The target is an RlpA-like double-psi beta-barrel domain-containing protein from Zooshikella.

Target sequence: MSGIRQYLSYASLLLLMITINQSYASAWYQQTYKGQASYYHANGTGNCSFSPSPQNLNVVALNNRDYQRSNSCGAFIEVEGPKGKAIVRVVDRCPGCKPGGLDLSKQAFQQVADLRQGRVPVRWRFIPGNVTGNIQVKFTKGTGGRFLALTVLNHKYPVRSVALRNGQGQWFELQRKPYNIFVRRARFGQGPFTLRLTDIRNEVRLTPIHIKRGQHVTTEVQF

Starting nanobody, numbered sequentially along the chain: QVQLVESVGGLVQPGDSLRLSCAASGPFSSIYAMAWFRQVPGKEREFVSHIDRYGDTEYADSVEGRFTISRDSAKRTVYLQMNTLAPEDTAAYYCAAVFRPGGYMEVPENFDSWGQGTLVTVSS

The two are predicted to dock like this:
């Protein structure tokens, strides 16, 4: 009796741990959202602290709830409206949007509705990005001395965490700010430096980097 | 092109409150975020609080719960309400503004425009 109960308890805990890991990634991709979509003149910048993206203006601003205090930054969503679908990258926050609401670039809105409608009902969901190339990192203003500040771009899956390892093997976890800059104040020591990038699936990538204020680099890794 | 002017500070007693203001000249709508920093002689300028154009606020741990940052776009002004002041709050207080997102808003080097500073003294 006790031996059977012990085995069932271990099997239940193992299944629960596996289910918890799958649920985290699945929660991002299995939920359908509903709301109203409007449009704005986008240039790819916004609360996610990204640079302008004039070569690709398929971008969106999310309402406060679904922006998730920048956790949604750089994620992709598929939006379906009366006219069709669009795939857009989250670059901004829309404080005036209700829960489930979106503010699409004009270019993206035209794929889902007639511009003359101004505001339409939509359904949308997060999707893995169909990105080309590797993850990019930009060291932002505020990097220098005891401060590290960076953004992460061109990632197939949303970023969960970022850490830096110095040449002495010490790890420094970065804090994600609501404006989507990963920051740390520390005495970082000497290089060579390595970034650890973790996505919402808990998949890890390690990449060497050179910390340089204002530098925008393409790494050797992708999720 | 944005100039920032802090209100006159003051000499107060421990436990008192004081409200600082920072008036912006020029295009206030071009400001992405405004911040307060403070500096004690011989120490680095330290972050106090910031507020962005969306109304989101952040506070240094040492002032959270006691200080409140706010903005009034019509008056082109940002305020710092300082409650329960203590001698360790004695410093020169500086207002700062940044025009573009994309920088760490707790670091002085991120900011493009600065006020002249105003002294707040909390007697011991």
């Amino acid at each position: 009796m006790s031996g059977i109960r012990q085995y069932l308890s271990y099997a239940s805990l193992l299944l629960l741990m596996i289910t918890i890991n799958q649920s985290y990634a699945s929660a991002w991709y299995q939920q359908t959202y509903k709301g109203q979509a409007s449009y704005y003149h986008a240039n790819g910048t916004g609360n996610c602290s990204f640079s302008p993206s004039p070569q690709n203006l398929n971008v969106v601003a999310l309402n406060n709830r679904d922006y998730q205090r920048s956790n949604s930054c750089g994620a992709f969503i598929e939006v379906e409206g009366p006219k069709g679908k669009a795939i857009v990258r989250v670059v901004d926050r829309c404080p005036g949007c209700k829960p489930g609401g979106l503010d699409l670039s004009k270019q993206a809105f035209q794929q889902v509705a007639d511009l003359r409608q101004g505001r339409v009902p939509v359904r949308w969901r997060f999707i893995p990005g169909n990105v080309t190339g590797n993850i990019q990192v930009k060291f932002t203003k505020g990097t220098g001395g005891r401060f590290l500040a960076l953004t992460v771009l061109n990632h197939k899956y949303p970023v969960r965490s970022v850490a830096l390892r110095n040449g002495q093997g010490q790890w420094f976890e970065l804090q994600r700010k609501p404006y989507n800059i990963f920051v740390r104040r520390a005495r970082f020591g000497q290089g060579p430096f390595t970034l650890r990038l973790t996505d919402i699936r808990n998949e890890v990538r390690l990449t060497p980097i050179h910390i340089k204020r204002g530098q925008h680099v393409t790494t050797e890794v992708q999720f | 092109q944005v100039q920032l002017v802090e209100s006159v500070g003051g000499l107060v007693q421990p436990g008192d409150s004081l409200r600082l203001s920072c008036a912006a000249s020029g295009p206030f709508s071009s400001i992405y975020a405004m911040a307060w920093f403070r500096q004690v002689p011989g120490k680095e300028r330290e972050f106090v609080s910031h507020i962005d154009r969306y109304g989101d606020t952040e506070y240094a741990d040492s002032v959270e719960g006691r200080f409140t940052i706010s903005r009034d776009s019509a008056k082109r002004t940002v305020y710092l309400q300082m409650n329960t002041l203590a001698p360790e709050d004695t410093a020169a207080y500086y207002c700062a503004a940044v025009f573009r997102p994309g920088g760490y808003m707790e670091v002085p080097e991120n900011f493009d425009s600065w006020g002249q500073g105003t002294l707040v003294t909390v007697s011991s």

All structures and binding outcomes here are predictions from modeled interfaces, not measurements.

## Y32->H and D52->G

Binder Y32 in CDR1 hydrogen-bonds to target N47, and binder D52 in CDR2 grazes target N47 and R93. Would you expect Y32->H with D52->G to help engagement?

No, the pair is predicted to hinder it, so the starting design remains the template for further edits. Neither new residue holds a contact, and binder Y54 stops packing against N47. Histidine may be too short to replace tyrosine's hydrogen bond.

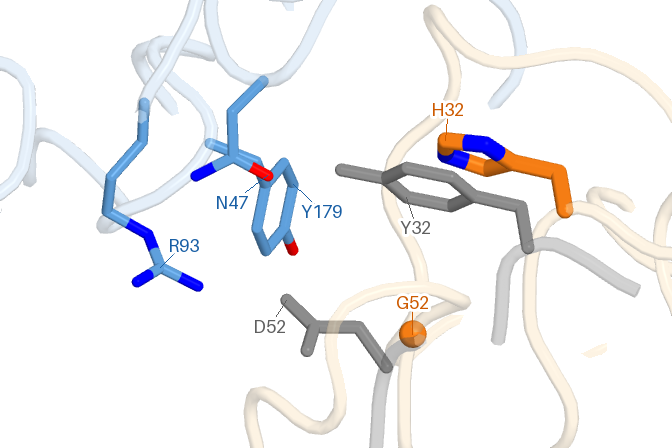
Y32->H and D52->G near target N47, R93 and Y179, with old side chains gray, new ones orange and target residues blue. Here and below, any dashes link polar atoms that lie close in one sampled model; a bond that most other predictions lack is treated as absent in the text.

## F99->L and M105->L

In CDR3, F99 has no stable target contact, while M105 packs against target Y179 and hydrogen-bonds to it through its own backbone. Do F99->L and M105->L destabilize the association?

No, it is modeled as more stable, and this variant becomes the template. L99 stays out of contact and L105 keeps methionine's interactions. Binder Y54 gains a hydrogen bond to target N47's backbone, while binder Y104 and N110 lose theirs to target K141. The less flexible leucine may settle more readily against Y179.

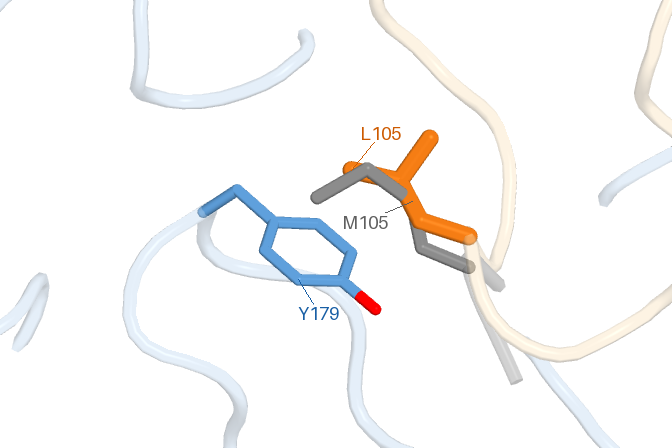
M105->L beside target Y179.

## L99->Y and V107->T

Binder L99 has no lasting contact, and V107 in CDR3 rests against target G142 and F147. Does L99->Y with V107->T improve on the template?

No, it is a predicted step backward. Y99 finds no partner and T107 only brushes G142, although binder P101 now meets target G46. Threonine's hydroxyl probably suits the F147 ring less well than valine's methyl.

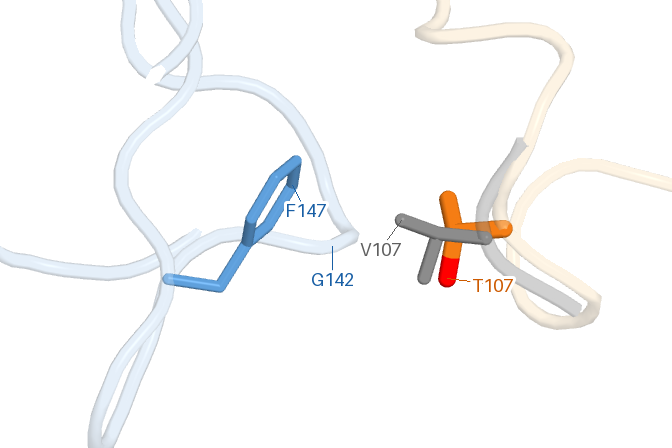
V107->T beside target G142 and F147.

## Y32->G and Y54->R

Binder Y32 bonds to target N47. Y54 in CDR2 packs against target N47, R93 and P95 and hydrogen-bonds to D92 and N47's backbone. What do Y32->G and Y54->R do to predicted binding?

Decline, and a steep one. No reliable bound arrangement emerges, so new contacts cannot be read. Removing both rings plausibly strips away an anchor.

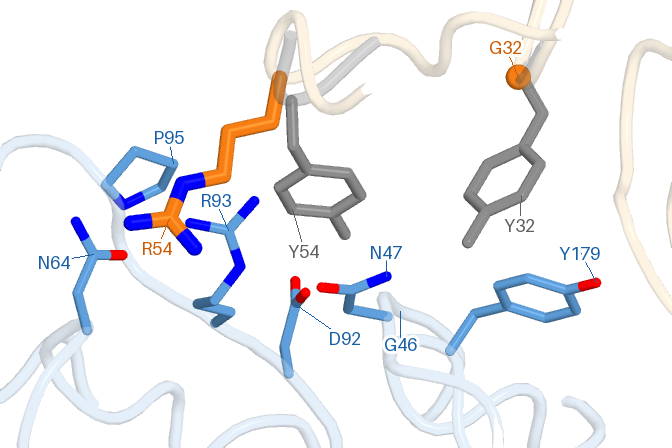
Y32->G and Y54->R laid onto the template's pose, near target N47, D92, R93 and P95.

## M34->V and N110->D

M34 in CDR1 holds no target contact, while N110 in CDR3 hydrogen-bonds to target G142's backbone. Does binding rise after M34->V and N110->D?

Yes, predicted binding rises, giving a new template. V34 remains out of contact. D110 bonds to the backbones of target K141 and G142 and packs against K141, while binder P101 meets target G46. A carboxylate likely suits backbone NH groups beside a positive lysine.

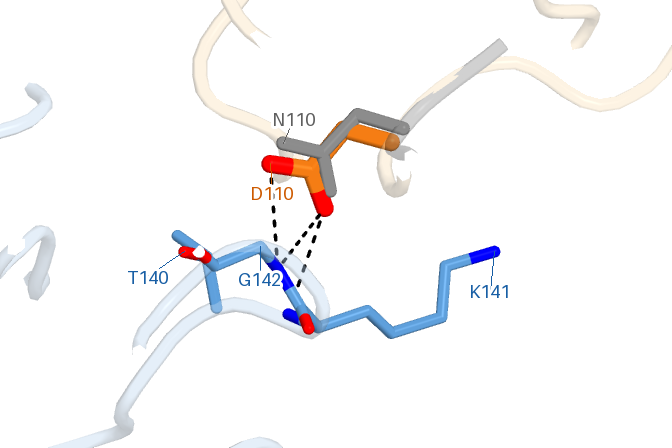
N110->D beside target T140, K141 and G142.

## V98->L and R100->E

Neither V98 nor R100, both in CDR3, touches the target consistently. Should V98->L with R100->E help engagement?

Yes, it is expected to help, and both edits join the template. The new residues also lack stable contacts, though binder D110 adds a hydrogen bond to target T140. The effect may be indirect, through loop shape or charge.

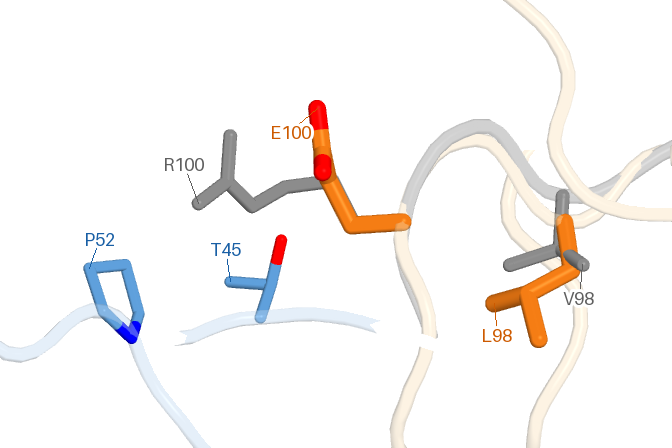
V98->L and R100->E with target T45 and P52.

## L105->M and D110->N

Binder L105 lies against target Y179, and D110 bonds to target T140 and the K141 and G142 backbones. Do the reversions L105->M and D110->N make the association less stable?

Yes, computed stability falls, and the template stands. M105 keeps the Y179 contacts. N110 still engages K141 but loses the T140 and G142 bonds, suggesting that neutral asparagine holds this loop less well.

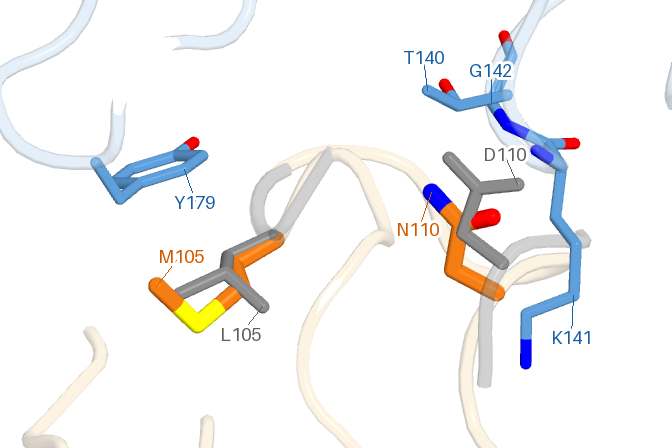
L105->M and D110->N with target T140, K141, G142 and Y179.

## D52->K and V107->L

Binder D52 grazes target N47, and V107 packs against target F147. Is D52->K with V107->L an improvement?

No, it is a large predicted step backward. K52 hydrogen-bonds to N47, and L107 contacts target G142 and F147. However, binder Y54 loses its hold on N47 and its bond to target D92, so the long lysine may displace a more useful neighbor.

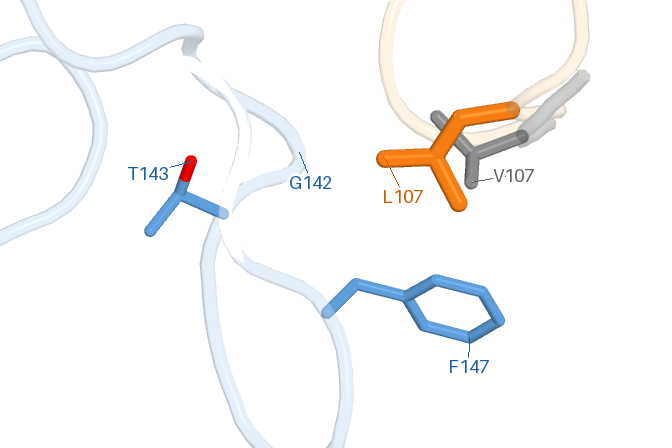
V107->L beside target G142, T143 and F147.

## Y104->F and D110->L

Y104 in CDR3 covers target F147, A149 and V183, while binder D110 bonds to the target's T140–G142 loop. What verdict describes the modeled effect of Y104->F and D110->L?

Decline, by a wide margin. The binder shifts, and F104 leaves A149 and reaches target R184 and R185. L110 packs against the loop but cannot make side-chain hydrogen bonds, a likely cost. Binder L105 loses its bond to target Y179, and binder E106 its salt bridge to target K177.

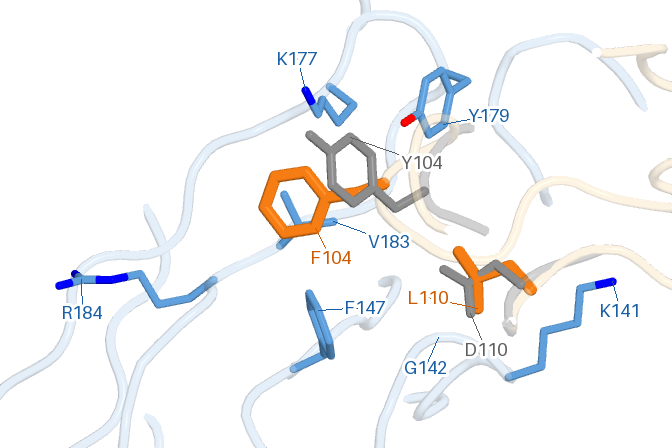
Y104->F and D110->L, with the old binder laid onto the new pose, near target K141, G142, F147 and V183.

## G102->Q and E106->H

In CDR3, G102 skims target S49, T140 and I181, and E106 forms a salt bridge with target K177. Does binding rise with G102->Q and E106->H?

No, predicted binding falls sharply. Q102 packs against target F50 and S51 and bonds to S51 and K138. H106 loses the bridge, and binder D110 releases T140. A side chain at 102 may disturb the loop's fit despite its added contacts.

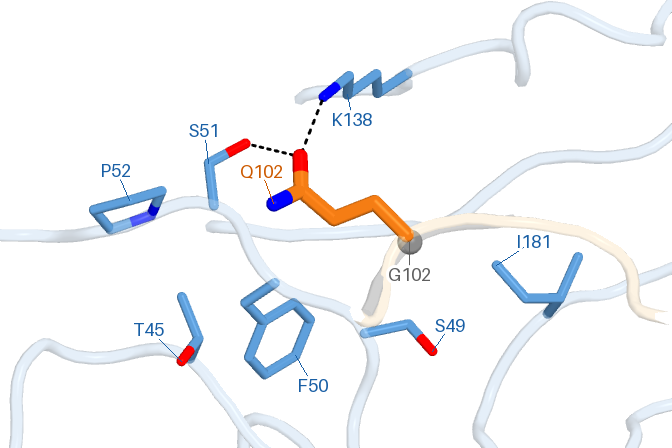
G102->Q among target S49, F50, S51 and K138.

## Y54->K and Y104->L

Binder Y54 engages target N47, D92, R93 and P95, while Y104 covers target F147, A149 and V183. Would you expect Y54->K and Y104->L to help?

No, they are predicted to hinder engagement. K54 keeps the same partners and forms a salt bridge with D92, and L104 additionally reaches target K177 and Y179. Binder Y32 loses its N47 bond. A flexible lysine may support this region less well than a ring.

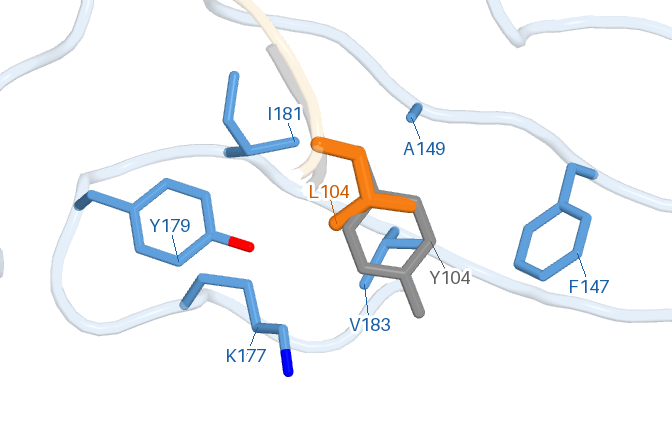
Y104->L among target F147, A149, K177, Y179 and V183.

## D56->E and G102->Y

D56 in CDR2 forms a salt bridge with target R93, and binder G102 makes only glancing contacts. Do D56->E and G102->Y destabilize the complex?

Yes, it is modeled as less stable. E56 keeps the bridge, and Y102 packs against target S49, K138, F139, T140 and I181, bonding to K138's backbone. Binder P101 leaves target G46, and binder Y54 loses its N47 backbone bond. Again, bulk at 102 may unsettle the fit.

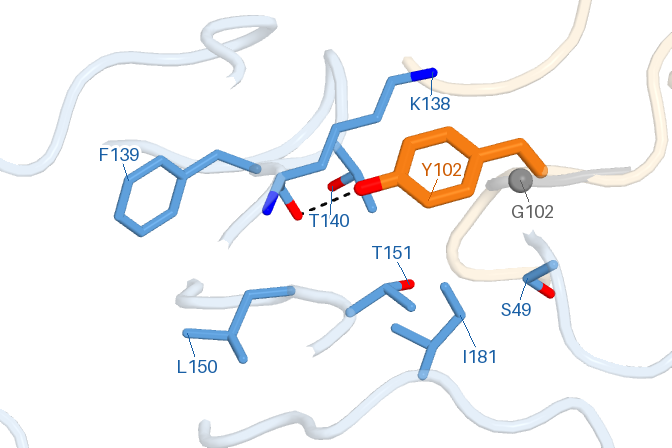
G102->Y among target S49, K138, F139, T140 and I181.

## Y104->A and E106->G

Binder Y104 covers the target's hydrophobic F147 patch, and E106 pairs with target K177. Does Y104->A with E106->G improve on the template?

No, it is predicted to be on par, and the template stays. Both small residues merely brush the target. Binder P108 now packs against F147, V107 meets target G142, and framework E44 forms a salt bridge with target R185. These gains may compensate, so neither the ring nor the K177 bridge looks essential.

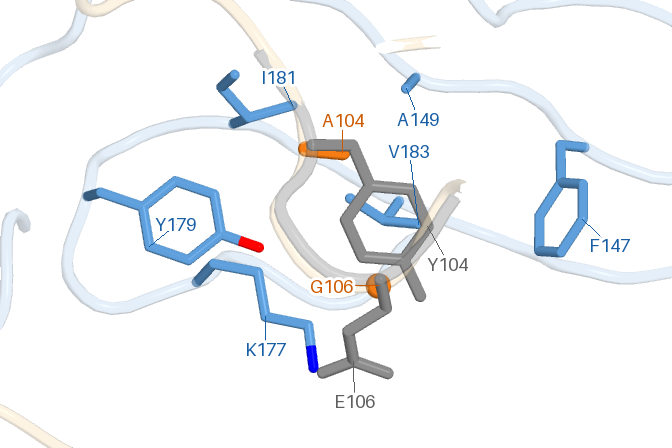
Y104->A and E106->G near target F147, A149, K177 and V183.

## E58->L and Y104->F

E58 in CDR2 grazes target K177 and P178, and binder Y104 rests on target F147, A149 and V183. What predicted binding change follows E58->L and Y104->F?

None, so neither edit is kept. L58 stays peripheral and F104 retains tyrosine's packing partners. The hydroxyl seems dispensable, which points to D110->L as the likelier cause of the earlier decline involving F104.

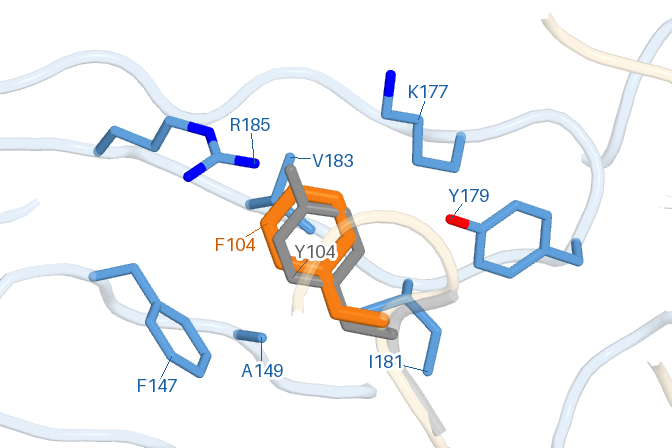
Y104->F beside target F147, A149 and V183.

## H50->I and L105->I

H50 in CDR2 lightly touches target Y179, which binder L105 both packs against and bonds to through its backbone. Does binding rise after H50->I and L105->I?

No, computed binding drops steeply. I50 loses contact, and I105 packs without the hydrogen bond. The binder's E106 bridge also breaks, as do D110's bond to target T140 and Y54's to the target N47 backbone. Isoleucine's branch near the backbone may distort CDR3, though either edit could be responsible.

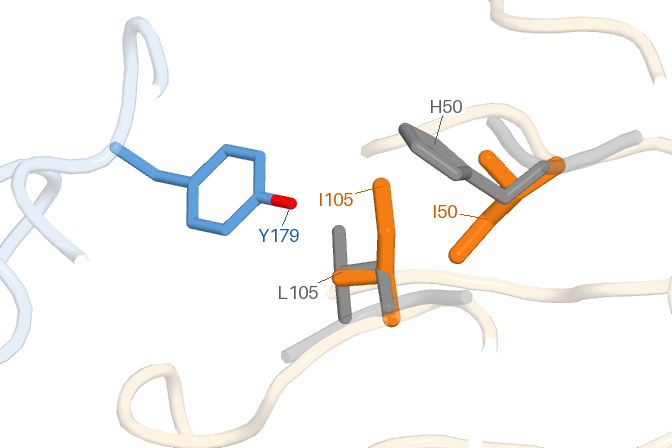
H50->I and L105->I beside target Y179.

## H50->W and D110->E

Binder H50 grazes target Y179, and D110 bonds to target T140, K141 and G142. Should H50->W with D110->E help engagement?

No, predicted engagement seems unaffected, and the template stays. W50 packs against Y179 and E110 bonds to the same loop residues, while binder Y104 leaves target F147. Either acid appears to suit position 110.

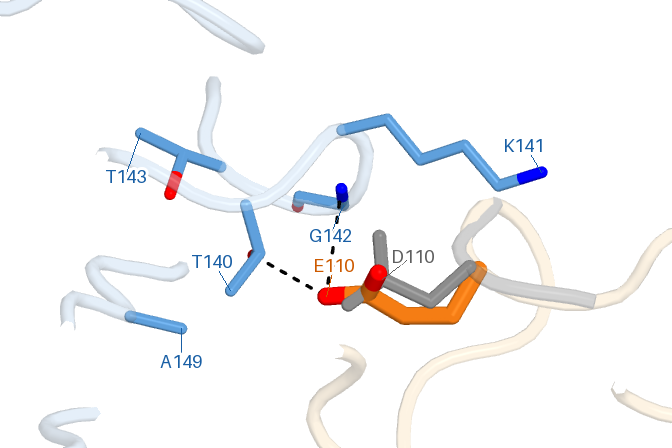
D110->E beside target T140, K141 and G142.

## What the predictions favor

The best design carries M34->V, V98->L, F99->L, R100->E, M105->L and N110->D. It has a confidently modeled interface and is predicted to bind far better than the start.

Final sequence: QVQLVESVGGLVQPGDSLRLSCAASGPFSSIYAVAWFRQVPGKEREFVSHIDRYGDTEYADSVEGRFTISRDSAKRTVYLQMNTLAPEDTAAYYCAALLEPGGYLEVPEDFDSWGQGTLVTVSS

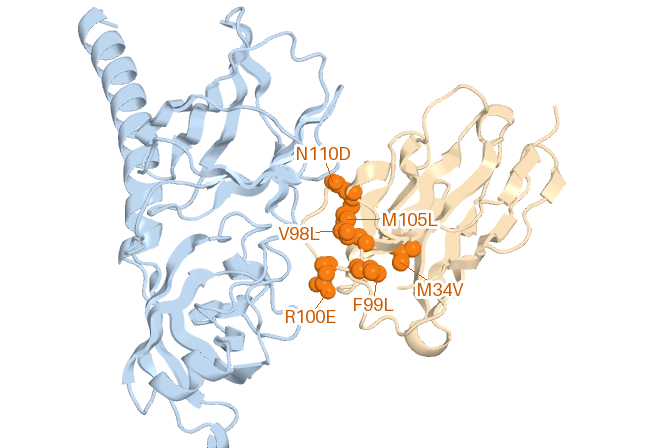
The final complex, with the target pale blue, the binder pale orange and side chains that differ from the start as orange spheres.

Because edits came in pairs, preferences at single positions remain inferences. Around target N47, D92, R93 and P95, the predictions favor tyrosines at binder positions 32 and 54, with aspartates retained at 52 and 56. At the target's T140–G142 loop, they favor an acid at 110, alongside binder D112's salt bridge to K141. Leucine at 105 suits target Y179, and valine at 107 suits target F147.

Binder Y104 and E106 contribute contacts but appear replaceable in some combinations. The predictions discourage bulk at 102, lysine at 52, basic residues at 54, neutral residues at 110, and the isoleucine pair at 50 and 105. Added contacts offer little when they unsettle existing ones.